# Designing a minibinder against a Methanobrevibacter flavodoxin-like domain-containing protein

Target sequence: MKSIIIYESIHHNNTEKIAKTIANEINAELLNVKNFNDSHRNLDDYDLVGFGSGIYYGKIHKNIKKFIENIEHMDNQKTFIFTTSGRDKKDFNKKFRDILDLNGFNVVADFNCKGFDTFGPIKLIGGINKGRPNEKDVDNAKKFSKSLLK

Starting binder: SLFEFIEEAVEKNGADEEIKQELIEVLYEYYEDFKENGGDDEEDFEEFEEDFEDHIELFFELINQ

The two are predicted to dock like this:
Amino acid sequence: MKSIIIYESIHHNNTEKIAKTIANEINAELLNVKNFNDSHRNLDDYDLVGFGSGIYYGKIHKNIKKFIENIEHMDNQKTFIFTTSGRDKKDFNKKFRDILDLNGFNVVADFNCKGFDTFGPIKLIGGINKGRPNEKDVDNAKKFSKSLLK
Amino acid sequence: SLFEFIEEAVEKNGADEEIKQELIEVLYEYYEDFKENGGDDEEDFEEFEEDFEDHIELFFELINQ
């Protein structure tokens, strides 16, 4: 199974940590979305495509959203998604799945975990979820990754 | 507006002027960052506002523990 993970990660690199964990478990190629065009890769060559984003300003990163919206419509491409967020108040993966569905991706699995977040007012108290993603979060990402190989 | 939301939240929680001014400074910094990095349409701004309001509520929840 030939797999690639496309992600964006800024600030505390929460999403990058999860992306590396999944890539190692399924032997996926790993690529920051900003480097995709220079890589000369074609998503049609992969059996499985993963998308990863942190939650910034209440939404997935604009670079991931723009990438999905600007590529050619896929033909039911097998896909998984993952996000990292400071809070779990909303289902951020629903919106992520919806934009992928519109572009012909078939999202078969999704993952979310908490990450260290210093956004906005909580900066004044040093943030929330310090130390996240932790080893348990990594173990959960590994379990998620093994389910993708089935 | 988010300024009005801050003032109401500060009054509701019995916080002082120093906390109010710190929250205003945080709002200004993150609004400028949003203008550069977060998006450029009304839906993006509405999501930013909701998320910031939620974080103000979380801030007061945590300091009042």

Every structure and binding effect here was computed, and none was measured.

## Around the target's 119–125 stretch and Y57

Let's begin with Y30R and L62F, where the predicted advantage went heavily to the running best, our starting binder. Y30, on binder helix 2, had rested against target F119 and G120 and hydrogen-bonded to the T118 backbone, while L62, on helix 3, had touched target I125. The variant could not be placed reliably, so neither change could be singled out, and both were dropped.

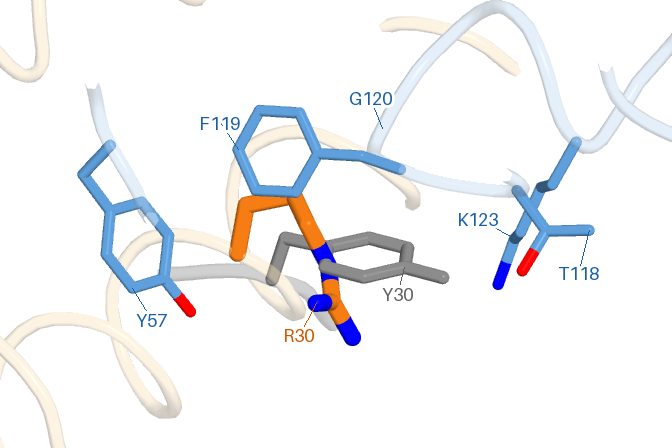
Y30R near target Y57, T118, F119 and G120, with the old side chain gray, the new one orange and target residues blue. These views use one predicted model apiece and draw its polar contacts as dashes; a bond that most other predictions lack is treated as absent in the text.

Carrying G38F and D51Q, the binder was predicted to bind like the running best. On helix 2, position 38 traded a backbone hydrogen bond to target K59 for ring contacts with Y56 and Y57. On helix 3, Q51 kept the aspartate's contacts with target Y57 and G58 and added F119. Gains and losses may have cancelled, and we stayed with the starting binder.

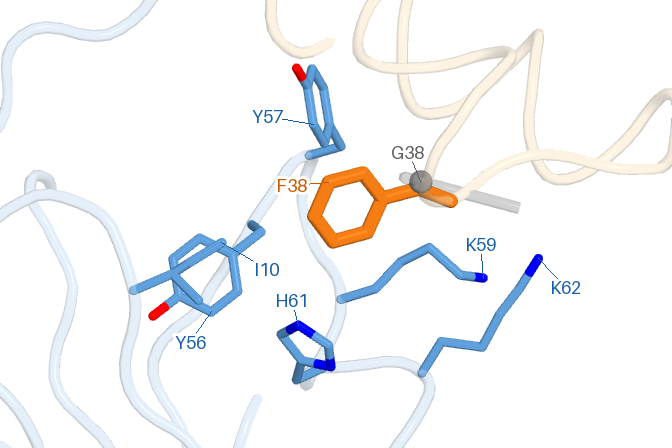
G38F near target Y56, Y57 and K59.

With L23S, F48W and I56V, predicted binding weakened. L23, on helix 2, had covered target P121 and L124, while on helix 3, F48 had met target Y57 and I56 had met P121. Shrinking two greasy side chains and enlarging a third might have spoiled the fit, but the model gave no dependable arrangement to inspect. None was kept.

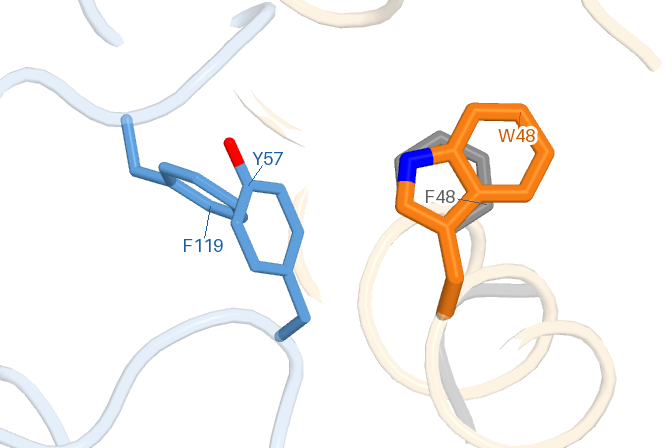
F48W near target Y57 and F119.

## Helix 3 and the target's R87

The complex bearing H55G was likely tighter than with the running best. Histidine had leaned on target P121 and I122, whereas glycine only grazed them and R87. A backbone hydrogen bond to target R87 passed from binder D54 to D51, and binder N37 gained one to target K62. Glycine usually destabilizes helices, so perhaps histidine had fitted this spot poorly. This became the running best.

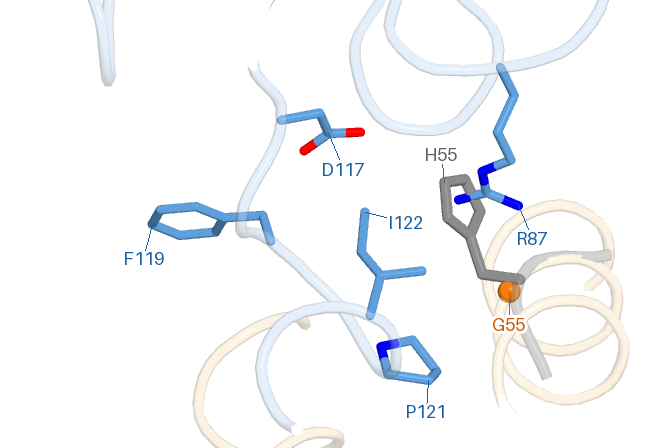
H55G near target R87, P121 and I122.

The variant with D40S, D51E and L62Y was expected to bind less tightly. In a binder loop, S40 gave up the aspartate's salt bridge to target K66. E51 still paired with target R87, and Y62 still touched I125, but helix 2 lost backbone bonds to target K59 and K62. Any of the changes could have been responsible, and all were discarded.

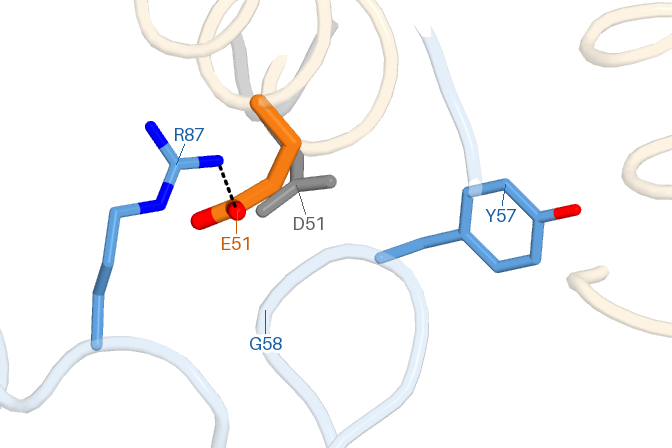
D51E near target Y57, G58 and R87.

The L58I variant probably bound the target worse. Both side chains lay against target R87 and I122, so the contacts offered no explanation. Isoleucine branches closer to the backbone, which may have been awkward in this setting. Leucine stayed.

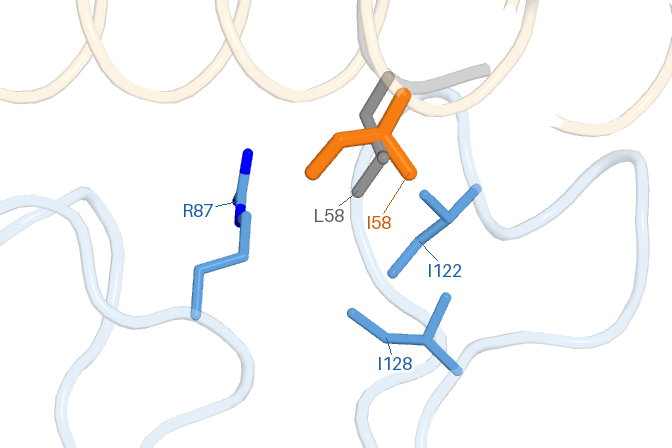
L58I near target R87, I122 and I128.

Between I6V plus L58I and the running best, the predicted advantage went to the running best. Position 6, on helix 1, made no lasting contact with the target either way, and I58 again met target R87 and I122. Since L58I had already lost alone, we didn't need the valine to explain this. Neither was kept.

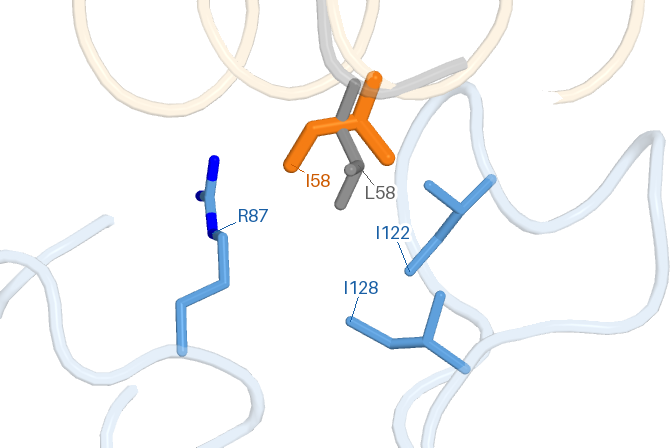
L58I near target R87, I122 and I128.

## Both helices and the target's 57–59 loop

Carrying G38S and I56F, the binder was predicted to bind far worse. G38's backbone had bonded to target K59, and I56 had sat against target P121. No trustworthy model of the complex emerged. The bulky ring might have crowded the fit, and position 38 had earlier accepted phenylalanine in a tie, but the blame couldn't be assigned. Both were dropped.

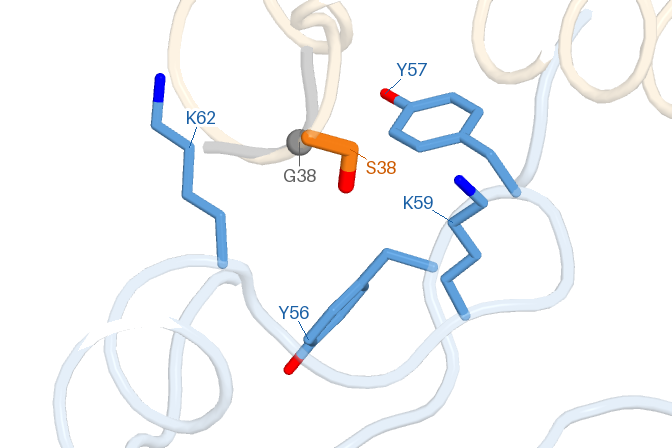
G38S near target Y56, Y57, K59 and K62.

For the design with Y30L, D33I and D54E, predicted binding fell sharply. L30 kept target F119 and G120 but lost Y57. D33, also on helix 2, had hydrogen-bonded to target H11 and Y57, which an isoleucine side chain cannot do, and I33 only brushed Y57. Position 54, on helix 3, skimmed target R87 either way. The weakened hold on Y57 was a plausible cause, and we kept H55G alone.

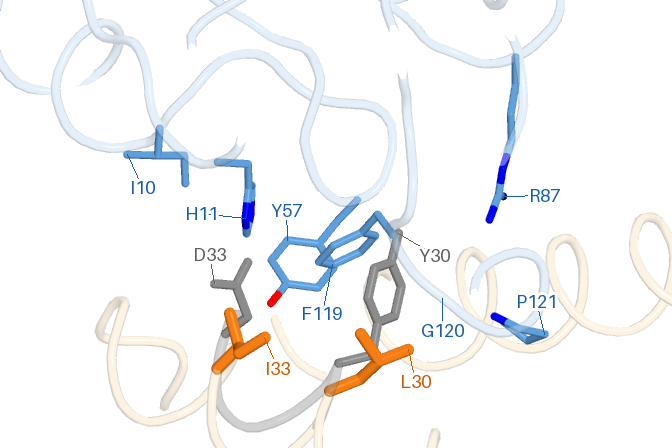
Y30L and D33I near target H11, Y57, F119 and G120.

The complex bearing F48M was likely no different from the running best. Methionine lay against target Y57 as phenylalanine had, suggesting that a flexible hydrophobic chain could stand in for the ring. Phenylalanine stayed.

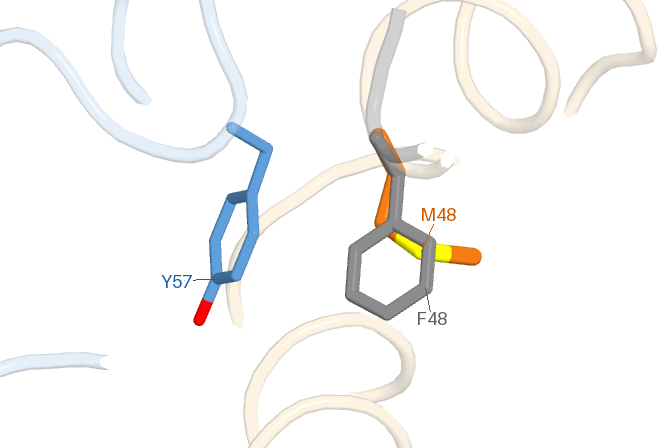
F48M near target Y57.

The E47D variant was expected to bind as tightly as the running best. On helix 3, the shorter acid kept the salt bridge to target K95 and added one to K90. Exposed salt bridges compete with water and often contribute little, which might explain the tie. The change was not adopted here.

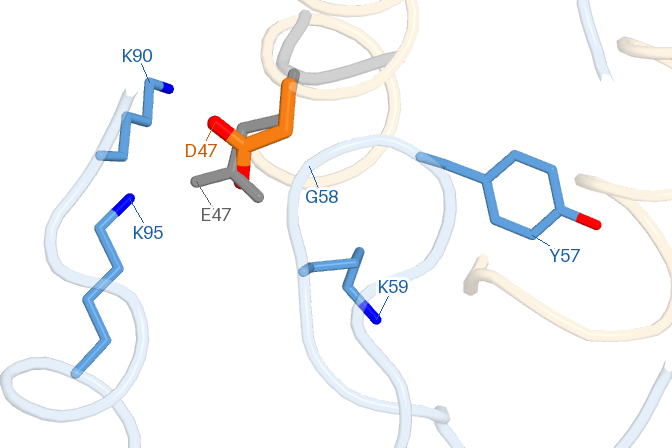
E47D near target K90 and K95.

## Helix 3, from the target's D117 to its lysines

The variant with G55K and L58I probably bound the target better. Where glycine had hardly reached the target, lysine stretched along P121 and I122, formed a salt bridge with D117 and hydrogen-bonded to the F119 backbone. I58 kept target I122 and exchanged R87 for I128.

Remember that L58I had lost on its own. That pointed to the lysine, with its greasy stem and charged tip, although it was never tried alone and the pair may have cooperated. Both entered the running best.

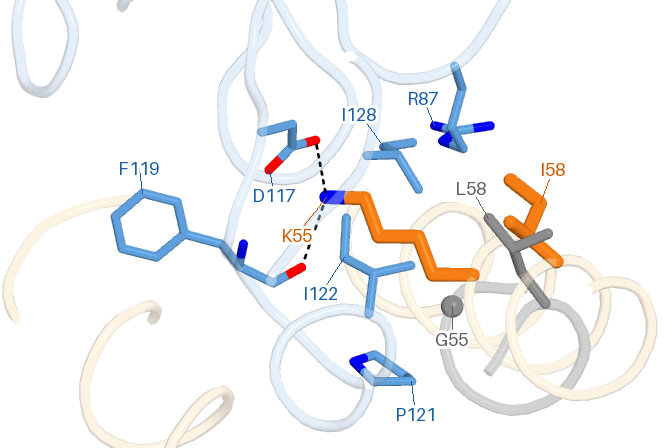
G55K and L58I near target D117, F119, P121, I122 and I128.

For D51V, the predicted advantage lay overwhelmingly with the running best. Aspartate had touched target Y57, G58 and R87 and formed a salt bridge with that arginine, while valine kept only Y57. Several helix 2 contacts rearranged too. Glutamine had been tolerated earlier, before this bridge appeared, so the charge pair had plausibly become important as the interface changed. D51 stayed.

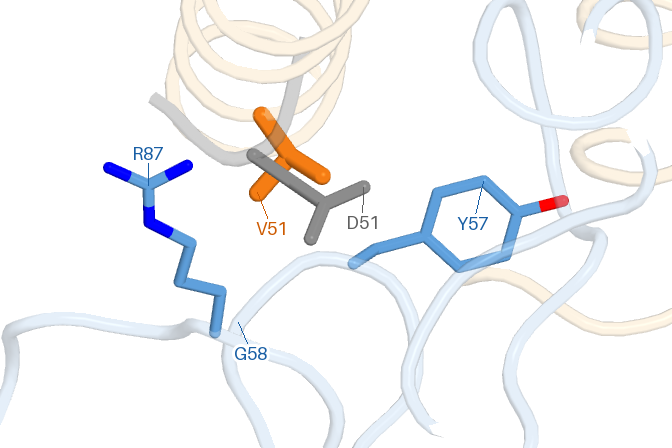
D51V near target Y57, G58 and R87.

Carrying E47D, I56L and L62T, the binder was predicted to bind better. D47 kept target K59 and K95, and added contact with G58 and a salt bridge to K90. L56 still met target P121, T62 still met I125, and binder F59 gained contact with P121. E47D alone had only tied in an earlier background, so no single change could claim the gain. All three were carried forward.

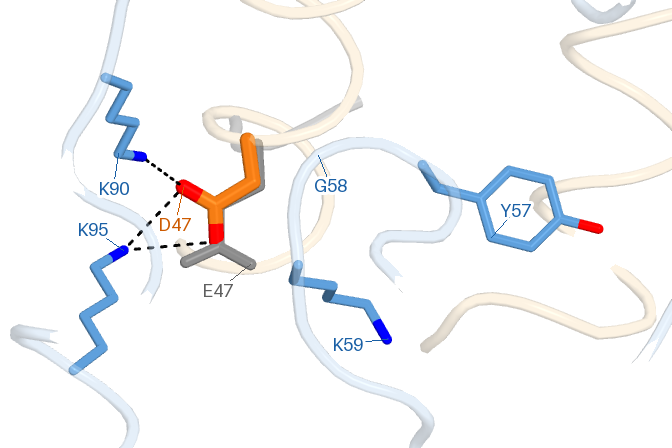
E47D near target G58, K59, K90 and K95.

With L23V, E43T and D51N, predicted binding dropped steeply. V23 lost target P121 and scarcely reached L124. On helix 3, T43 lost the glutamate's salt bridge to target K95, and N51 no longer held the target at all. Asparagine is nearly aspartate's shape without its charge, so this echoed D51V, though the other losses may also have mattered. None was kept.

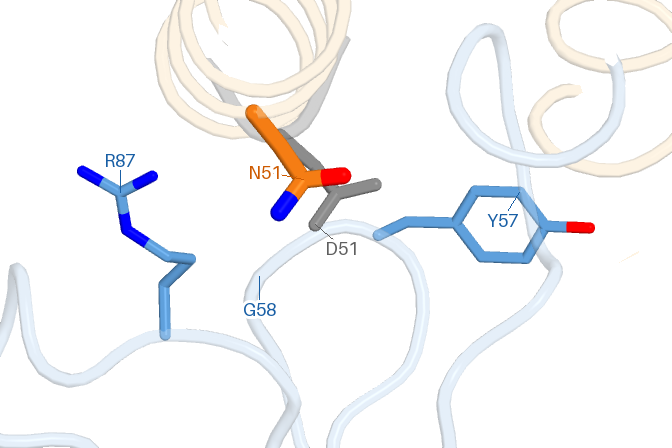
D51N near target Y57, G58 and R87.

## The target's L124, Y57 and D117

The complex bearing E22L was likely no different from the running best. On helix 2, either side chain touched target L124. Glutamate's carbon stem may already have supplied what this contact needed, and it stayed.

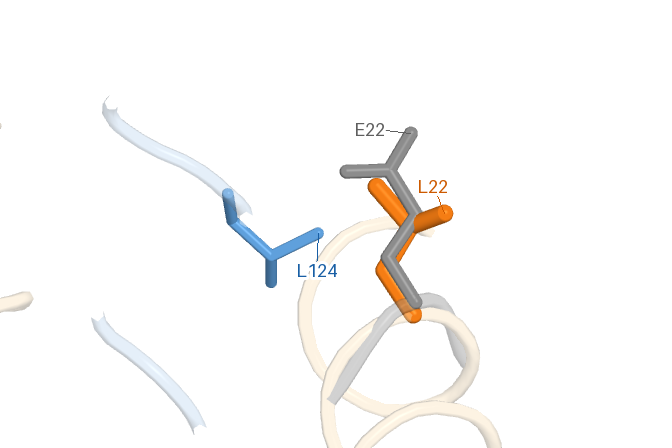
E22L near target L124.

The variant with F48Y and K55R was expected to bind less tightly. Y48 still touched target Y57 but lost the backbone hydrogen bond to it. R55 kept the bonds to target D117 and F119 and rested against F119 and P121, but lost R87 and I122. Binder N37 and G38 lost contacts as well. Either bulkier group could have shifted the fit, and both were rejected.

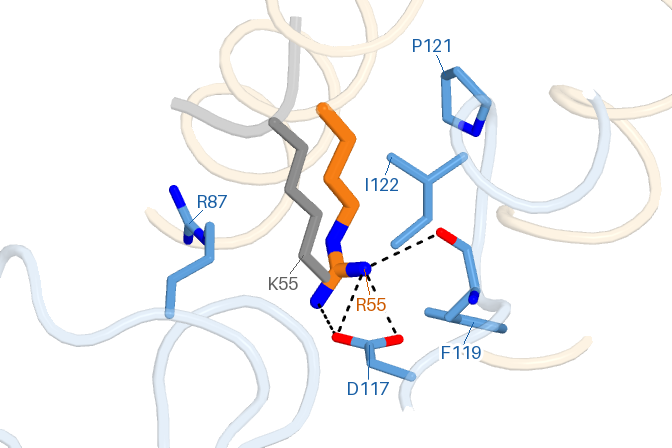
K55R near target R87, D117, F119, P121 and I122.

## What this target wants

The best design overall carried E47D, H55K, I56L, L58I and L62T. It was predicted to bind far better than the start, with a confidently modelled interface.

Final binder: SLFEFIEEAVEKNGADEEIKQELIEVLYEYYEDFKENGGDDEEDFEDFEEDFEDKLEIFFETINQ

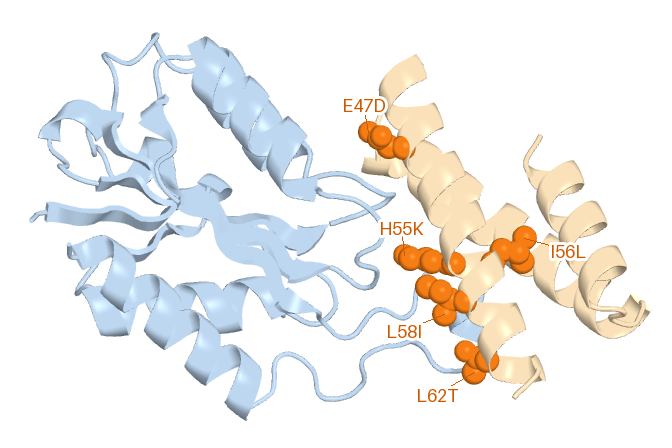
The whole final complex, with the target pale blue, the binder pale orange and side chains that differ from the start as orange spheres.

The predictions favored hydrophobic cover for target P121, I122, L124 and I125, supplied by binder L23, V26, F52, L56, I58 and F59, with threonine sufficient at 62. Around target Y57, the favored designs kept binder Y30, F34, a hydrogen-bonding D33 and a hydrophobic residue at 48, where methionine did as well as phenylalanine.

The predictions also favored well-placed charges: lysine at binder position 55, reaching target D117 and the F119 backbone, and aspartate at 51, facing target R87. Binder acids at 43, 47, 50, 54 and 57 met target K89, K90 and K95, although an extra salt bridge alone brought no predicted gain.

The clearest things to avoid were histidine at binder position 55 and valine at 51, along with isoleucine at 58 while 55 was glycine. Designs that shrank L23, replaced Y30 or put asparagine at 51 also fared badly in the predictions, but always alongside other changes, so those warnings were less certain.